# Fitting a minibinder to an ASCH domain

A phenylalanine sits on a loop of our target, an ASCH domain-containing protein from Actinomycetes, just before a proline-glycine-proline turn leads into a helix. Around it lies a patch of hydrophobic side chains bordered by glutamates. Our 64-residue minibinder lays two helices across this site.

Target sequence: MRAACSHARRSYDRHMTTTPEPDLPPVEFAFPGPLRDQLVAAIASGEKTSTSSLLIQYDADDEELPVVGSRGSVIDSDGRPVLVVETTYVEVARLADVPLAHAVDEGEGFTTVAEWRAGHEGFWGSAEVLAELPDGFALDDDTEIVLERFRVVDGRA

Starting binder: MDPLEPLPGAATTLEEYLIEQFRVRREAGLADMSAEEIRAAVEQDKRGLEAYEREKRARRHGRR

Structure prediction before any mutation:
Amino acid sequence: MRAACSHARRSYDRHMTTTPEPDLPPVEFAFPGPLRDQLVAAIASGEKTSTSSLLIQYDADDEELPVVGSRGSVIDSDGRPVLVVETTYVEVARLADVPLAHAVDEGEGFTTVAEWRAGHEGFWGSAEVLAELPDGFALDDDTEIVLERFRVVDGRA
Amino acid sequence: MDPLEPLPGAATTLEEYLIEQFRVRREAGLADMSAEEIRAAVEQDKRGLEAYEREKRARRHGRR
Repeated sequence: MRAACSHARRSYDRHMTTTPEPDLPPVEFAFPGPLRDQLVAAIASGEKTSTSSLLIQYDADDEELPVVGSRGSVIDSDGRPVLVVETTYVEVARLADVPLAHAVDEGEGFTTVAEWRAGHEGFWGSAEVLAELPDGFALDDDTEIVLERFRVVDGRA
Repeated sequence: MDPLEPLPGAATTLEEYLIEQFRVRREAGLADMSAEEIRAAVEQDKRGLEAYEREKRARRHGRR
């Protein structure tokens, strides 16, 4: 597991003599801080069941796309696993084709695709995110987005 | 004035995104944050993102 990806940190790979815990890769939403705290809370409440990523980011991070059935440990802003999620759906779609149900299910409070897109273009188009991407990358209707859905798995108390 | 409007002349897409994220969740009753607390959280996330992405970029370049 490589430290250079958005799922980069191996933080809980250890062996316990009495408790069979799965060795799950960490899953990080956004970055540590208030935004992550809200996203993690939305996952815990069931409000957030989808997420979006730039396809080009997977290539830039030398990382494979998620596959249906894979599981990960959601990491809070302190680096602690707090939830387990299982991928239930993966699709690559054009930015212009992102469905309303996906946008709503991201649990960010947007009720239209236009609101969702404006917000995500603000984030992905920021200097901070663009610095991770190949020179000359620009968002447009044909930009490929990885649409992922997941469920919370009951398995960590 | 709207206490959550971006500062005059300081329009950024990242700042607008972060304000919208915190404001919408407050309006939905999912967070209890004052306008001052939202502004503080936005500033913390802007600086945190800058640091976080810089760290990731340094690691990625070192892999080559």

Every structure here is computed rather than measured, as is every verdict on whether binding rises, falls or holds. Each trial makes one substitution in the binder and compares the variant with the best design so far.

At the start, the binder's first helix runs past the target's Leu35, Gln38, Glu108 and Phe123. Its second helix covers the target's loop phenylalanine, Phe31, and the turn that follows.

## Trial 1: L14H

Does L14H compromise binding?

Prediction: Yes, binding is compromised.

Leu14, in the binder's first helix, rests against the target's Phe123. With histidine there, the binder cannot be placed reliably on the target. A polar ring is probably a poorer partner than leucine for this hydrophobic surface.

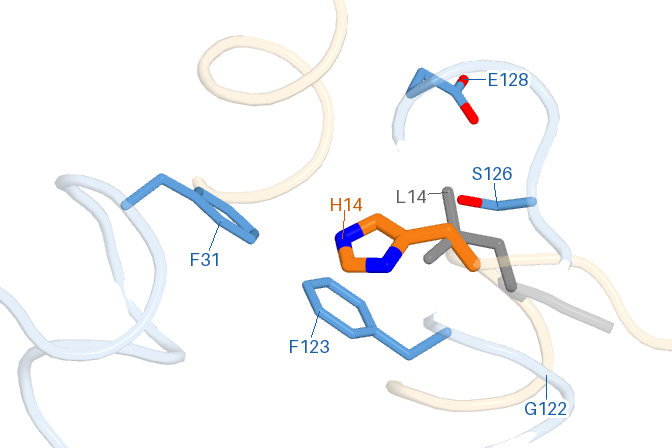
L14H near target Phe31, Phe123 and Glu128, with the old side chain in gray, the new one in orange and target residues in blue. Each close-up shows one of several predicted models, with close polar atoms joined by dashes; the discussion ignores those that don't recur across predictions.

## Trial 2: R25A

How does R25A alter the way the binder recognises the target?

Prediction: Recognition worsens.

Farther along the first helix, binder Arg25 lies against the target's Gln38 and forms a salt bridge with its Glu47. Alanine has neither the reach nor the charge to do the same, which may be why the variant has no well-defined binding position.

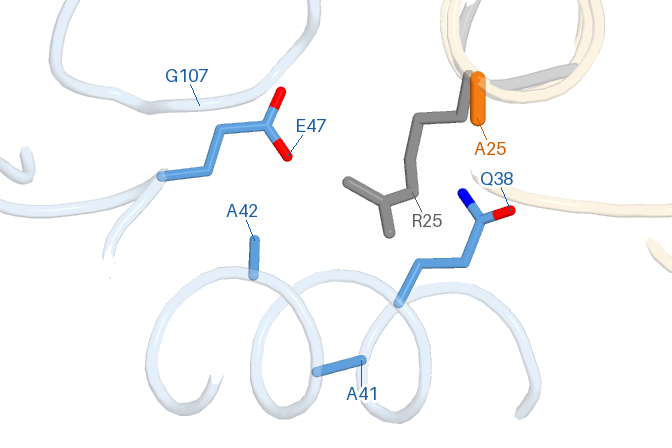
R25A beside target Gln38, Glu47 and Gly107.

## Trial 3: Q21R

Does the Q21R variant bind less or more avidly than the best design so far?

Prediction: Less avidly.

Gln21, midway along the binder's first helix, touches target Leu35 and hydrogen-bonds to target Glu108. Arginine might seem a natural partner for a glutamate, but no dependable complex emerges. The space may suit a shorter, neutral side chain.

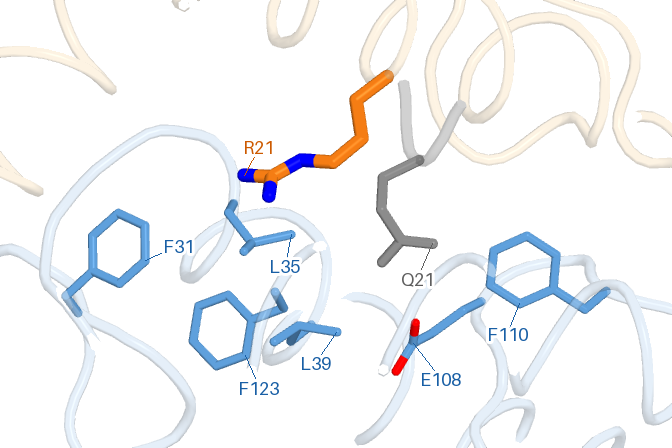
Q21R among target Leu35, Glu108, Phe110 and Phe123.

## Trial 4: L18A

Does L18A help or hurt?

Prediction: It hurts.

Leu18 in the binder's first helix meets the target's Leu35. Trimming it to a methyl group plausibly leaves a gap in the hydrophobic packing, though the variant's placement is too uncertain to show this.

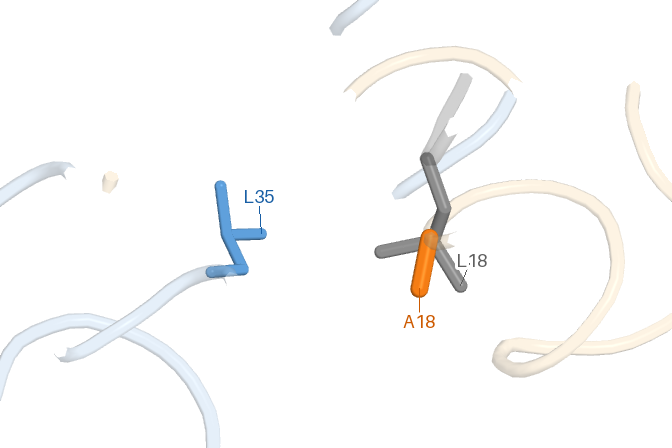
L18A opposite target Leu35.

## Trial 5: D45Q

Does the D45Q variant retain, exceed or fall short of the binding of the best design so far?

Prediction: It falls short.

Asp45, in the binder's second helix, nestles against target Phe31, Pro34 and Leu35 and hydrogen-bonds to the Leu35 backbone. A target helix begins here, and the free backbone NH groups at a helix's start generally welcome a negative charge. Glutamine, longer and neutral, probably fits less well, and the variant gives no trustworthy arrangement.

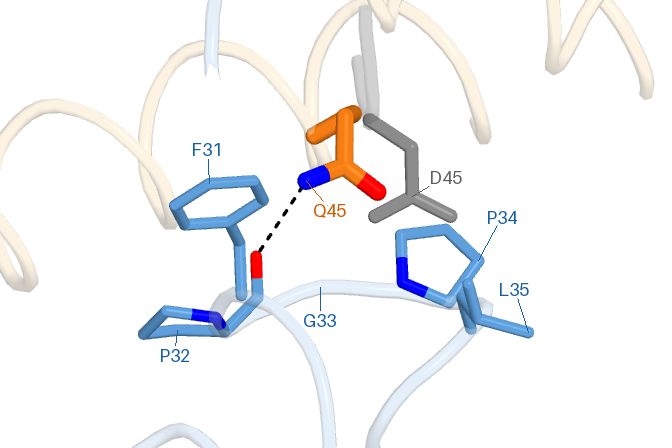
D45Q at the target stretch from Phe31 to Leu35.

## Trial 6: L18Y

Is the L18Y variant likely to gain or lose affinity?

Prediction: It is likely to lose affinity.

Tyrosine replaces the binder leucine that touches target Leu35 with a bulky, polar-tipped ring, and the binder's position becomes unclear. Since alanine also does worse, this spot seems to prefer something close to leucine in size and shape.

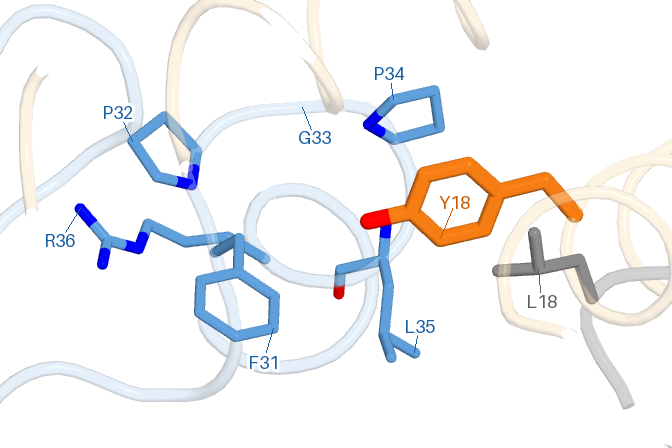
L18Y with target residues Phe31 through Arg36.

## Trial 7: E50F

Does E50F compromise binding?

Prediction: Yes, binding weakens.

Glu50, in the binder's second helix, has no lasting contact with the target, and the phenylalanine variant cannot be placed with confidence. The contacts do not explain this result. The starting binder remains the best design so far.

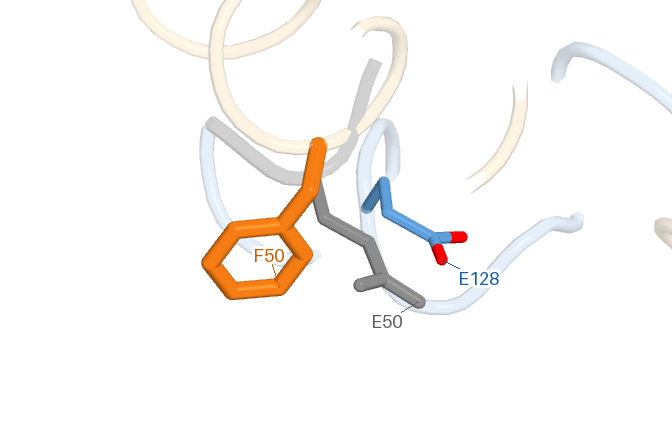
E50F shown with target Glu128.

## Trial 8: A31V

How does A31V alter recognition of the target?

Prediction: Recognition improves.

Binder Ala31 lies in the loop between the helices and makes no consistent contact with the target. Valine reaches the target's Gln38, and the binder shifts its seating. The gain could come from the added packing, the shift or both. A31V is carried forward.

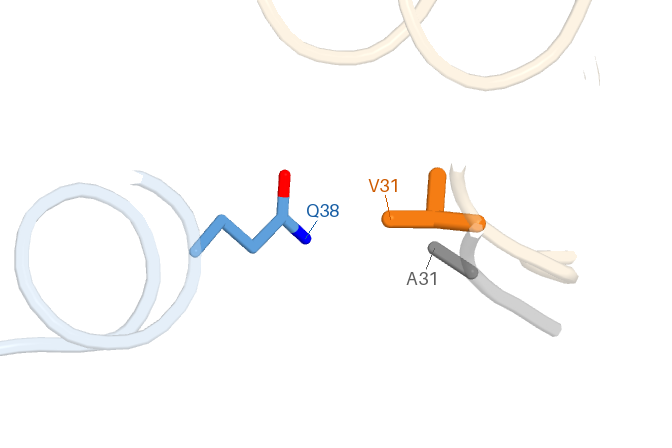
A31V beside target Gln38.

## Trial 9: L14Q

Does the L14Q variant bind less or more avidly than the best design so far?

Prediction: Far less avidly.

In the shifted complex, binder Leu14 only grazes target Glu128, so its contacts hardly explain so large a loss. Glutamine, like histidine earlier, leaves the binding position unresolved. Both are polar, which suggests that hydrophobic character matters here, perhaps to the binder's own fold as well.

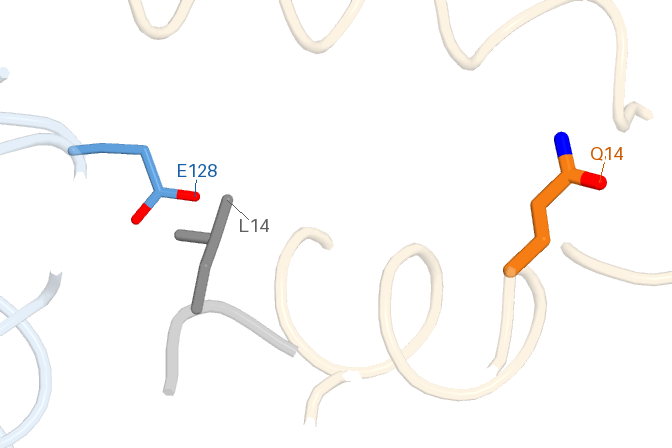
L14Q near target Glu128.

## Trial 10: R25E

Does R25E help or hurt?

Prediction: It hurts badly.

Binder Arg25 now hydrogen-bonds to the target's Gln38 and Gly107 backbone and leans on its Glu108. The glutamate variant has no convincing placement. It probably forfeits those bonds and brings negative charge toward target Glu47 and Glu108. Together with R25A, this argues for a long, positive hydrogen-bond donor.

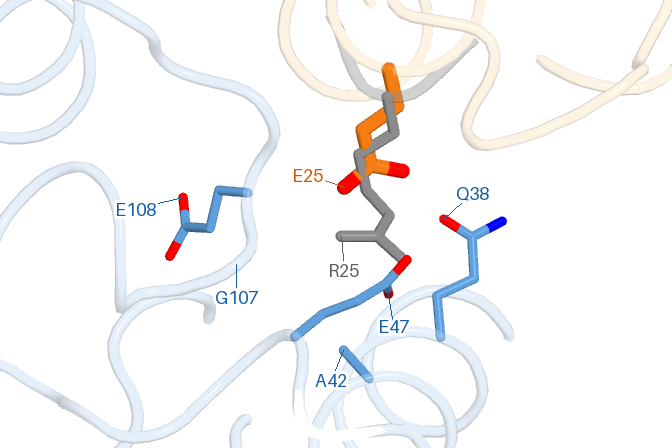
R25E among target Gln38, Glu47, Gly107 and Glu108.

## Trial 11: F22M

Does the F22M variant retain, exceed or fall short of the binding of the best design so far?

Prediction: It falls far short.

From the binder's first helix, Phe22 covers target Pro34, Leu35 and Gln38. Methionine is also hydrophobic, yet yields no reliable complex. A flexible chain is apparently a poor stand-in for a broad, rigid ring against this target helix.

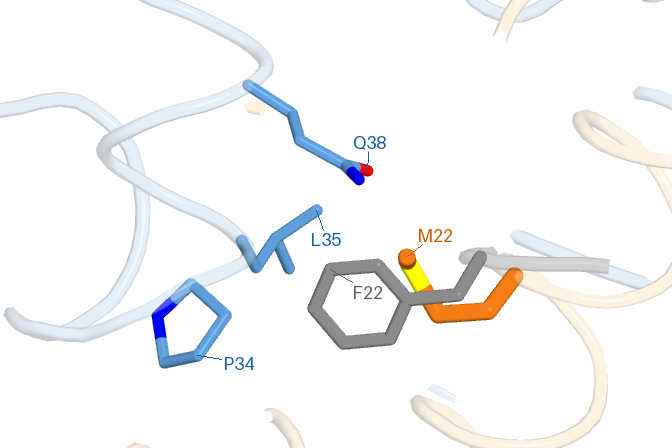
F22M facing target Pro34, Leu35 and Gln38.

## Trial 12: L49F

Is the L49F variant likely to gain or lose affinity?

Prediction: It is likely to gain a great deal.

In the best design so far, Leu49 of the binder's second helix touches only target Phe31. Phenylalanine keeps that contact and extends to target Glu128 and Val129, bridging the loop and a neighbouring helix.

The effects spread. Binder Thr12 forms a backbone-to-backbone hydrogen bond with target Ala127, while binder Leu14 regains its contact with target Phe123 and makes a backbone hydrogen bond to Glu128. Binder Arg25 stops leaning on target Glu108. The larger ring seems to improve the fit well beyond its own position, and L49F is carried forward with A31V.

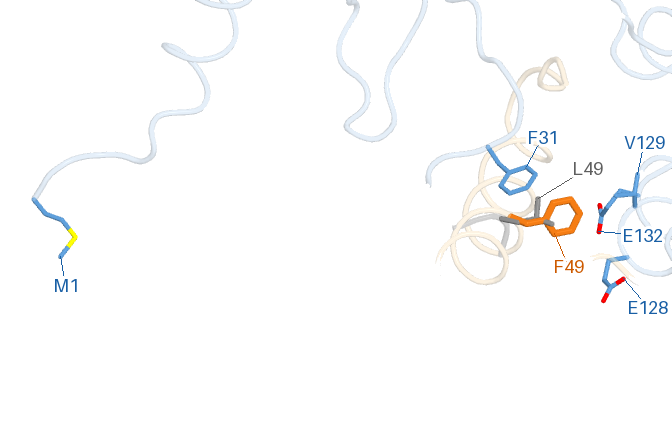
L49F with target Phe31, Glu128, Val129 and Glu132.

## Trial 13: D45Q

Does D45Q compromise binding now that the binder carries Val31 and Phe49?

Prediction: Yes, severely.

This time the variant's contacts can be read. Binder Gln45 keeps the hydrogen bond to the target's Leu35 backbone and adds others to the Phe31 and Pro32 backbone, but loses aspartate's packing against Phe31. Elsewhere, binder Tyr17 and Arg25 pick up contacts with target Gly119 and Glu108, respectively. Binder Phe49 parts from target Val129, and a salt bridge between binder Arg57 and target Glu132 disappears.

Extra hydrogen bonds need not make a better interface. Aspartate's charge and compact fit are probably worth more here, and it stays.

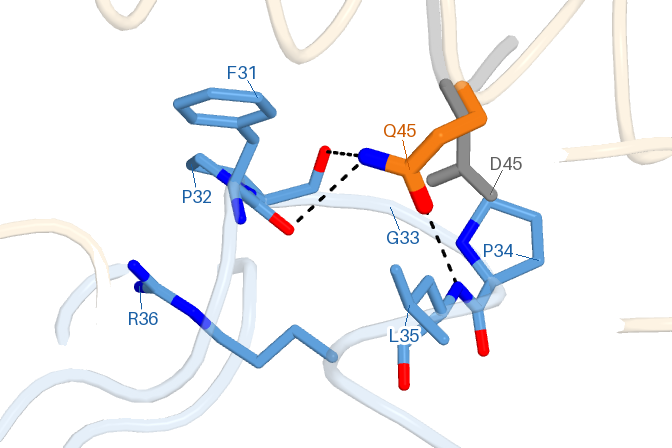
D45Q alongside target residues Phe31 through Arg36.

## Trial 14: A10V

How does A10V alter recognition of the target?

Prediction: Recognition is essentially unchanged.

Binder Ala10, in the loop before the first helix, has no stable target partner. Valine touches target Glu121, but a small hydrophobic contact with a charged residue at the rim presumably adds little. The substitution is not kept.

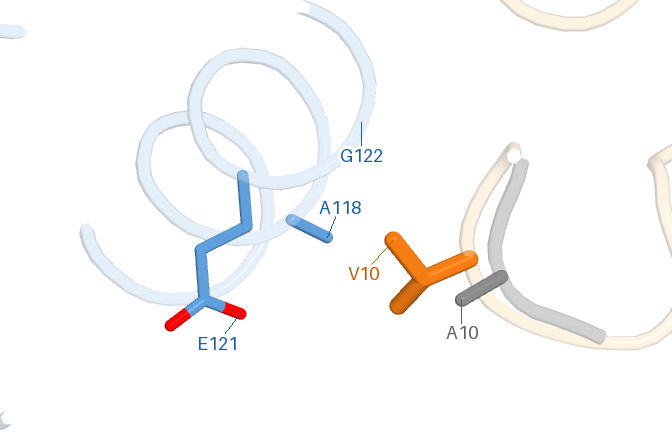
A10V near target Ala118, Glu121 and Gly122.

## Trial 15: Y17D

Does the Y17D variant bind less or more avidly than the best design so far?

Prediction: Much less avidly.

Tyr17, in the binder's first helix, lies over target Gly122 and Phe123, where glycine's lack of a side chain leaves room for a ring. With aspartate, the binder's placement is uncertain. Lost packing and a negative charge near an acidic surface are both plausible causes.

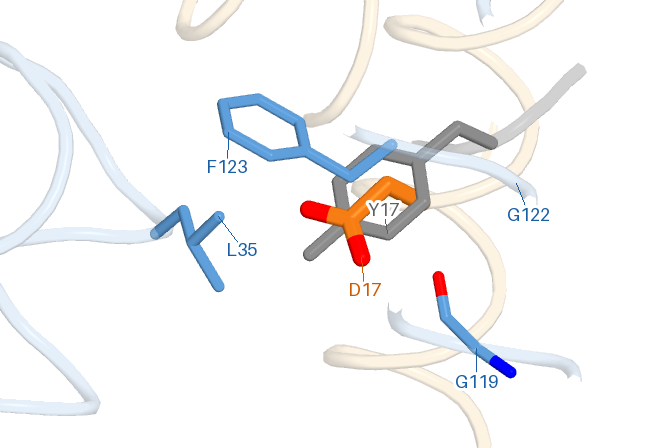
Y17D with target Leu35, Gly119, Gly122 and Phe123.

## Trial 16: D45L

Does D45L help or hurt?

Prediction: It hurts a great deal.

Binder Asp45 is tucked against target Phe31, Gly33, Pro34 and Leu35, a setting that looks inviting for leucine. But leucine's side chain cannot accept a hydrogen bond from the Leu35 backbone, and no credible complex results. Covering that backbone group without giving it a partner would be costly.

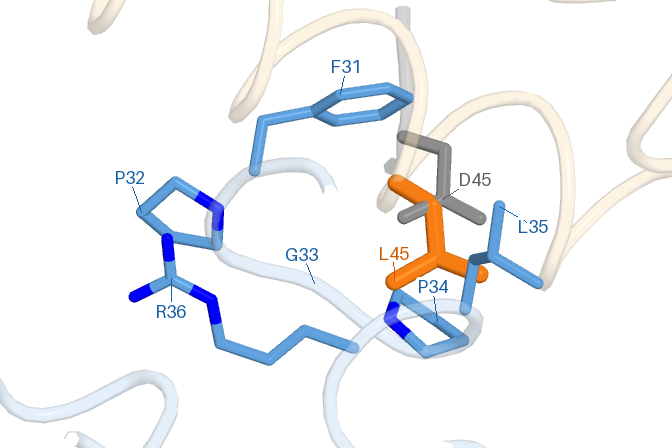
D45L at the target segment from Phe31 to Arg36.

## Trial 17: D45V

Does the D45V variant retain, exceed or fall short of the binding of the best design so far?

Prediction: It falls short by a wide margin.

Valine is compact, but it lacks binder Asp45's charge and cannot replace its bond to the target's Leu35 backbone. It also tends to suit helices poorly. The variant's position is again unresolved, and the losses with glutamine, leucine and valine together point to a need for a short carboxylate.

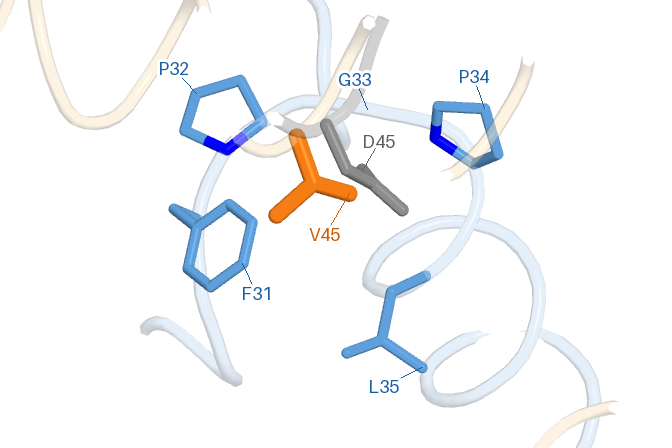
D45V beside target Phe31, Pro34 and Leu35.

## The overall best: A31V with L49F

The best design carries A31V and L49F. It is predicted to bind far better than the start, and its interface is modelled with confidence.

Final binder: MDPLEPLPGAATTLEEYLIEQFRVRREAGLVDMSAEEIRAAVEQDKRGFEAYEREKRARRHGRR

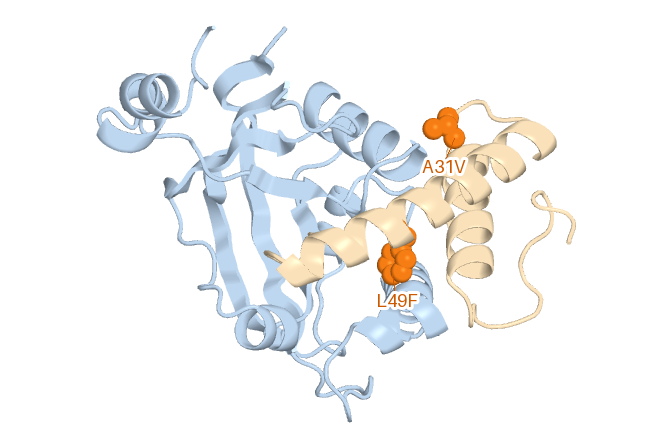
The whole final complex, with the target in pale blue, the binder in pale orange and the A31V and L49F side chains as orange spheres.

## What this target wants from a binder

Around the target's Phe31 to Leu35 stretch, the predictions favor aromatic packing with a precise polar anchor. That means aspartate at binder position 45 to meet the Leu35 backbone, phenylalanine at 22 over Pro34 and Leu35, and phenylalanine at 49 to span Phe31 and Val129.

Along the binder's first helix, they favor leucine at 14 and tyrosine at 17 against target Phe123, with leucine kept at 18. On the polar side, binder Gln21 hydrogen-bonds to target Glu108, and binder Arg25 to target Gln38 and the Gly107 backbone. In the binder's connecting loop, valine at 31 is preferred to alanine and reaches target Gln38.

The predictions disfavor polar replacements for binder Leu14, much smaller or larger side chains at 18, arginine at 21, and loss of the rings at 17 and 22. They also argue against removing or reversing the charge at 25 and, for no evident reason, against phenylalanine at 50. At binder position 45, every replacement tried lowers predicted binding, so the aspartate is best left alone, however hydrophobic its surroundings look.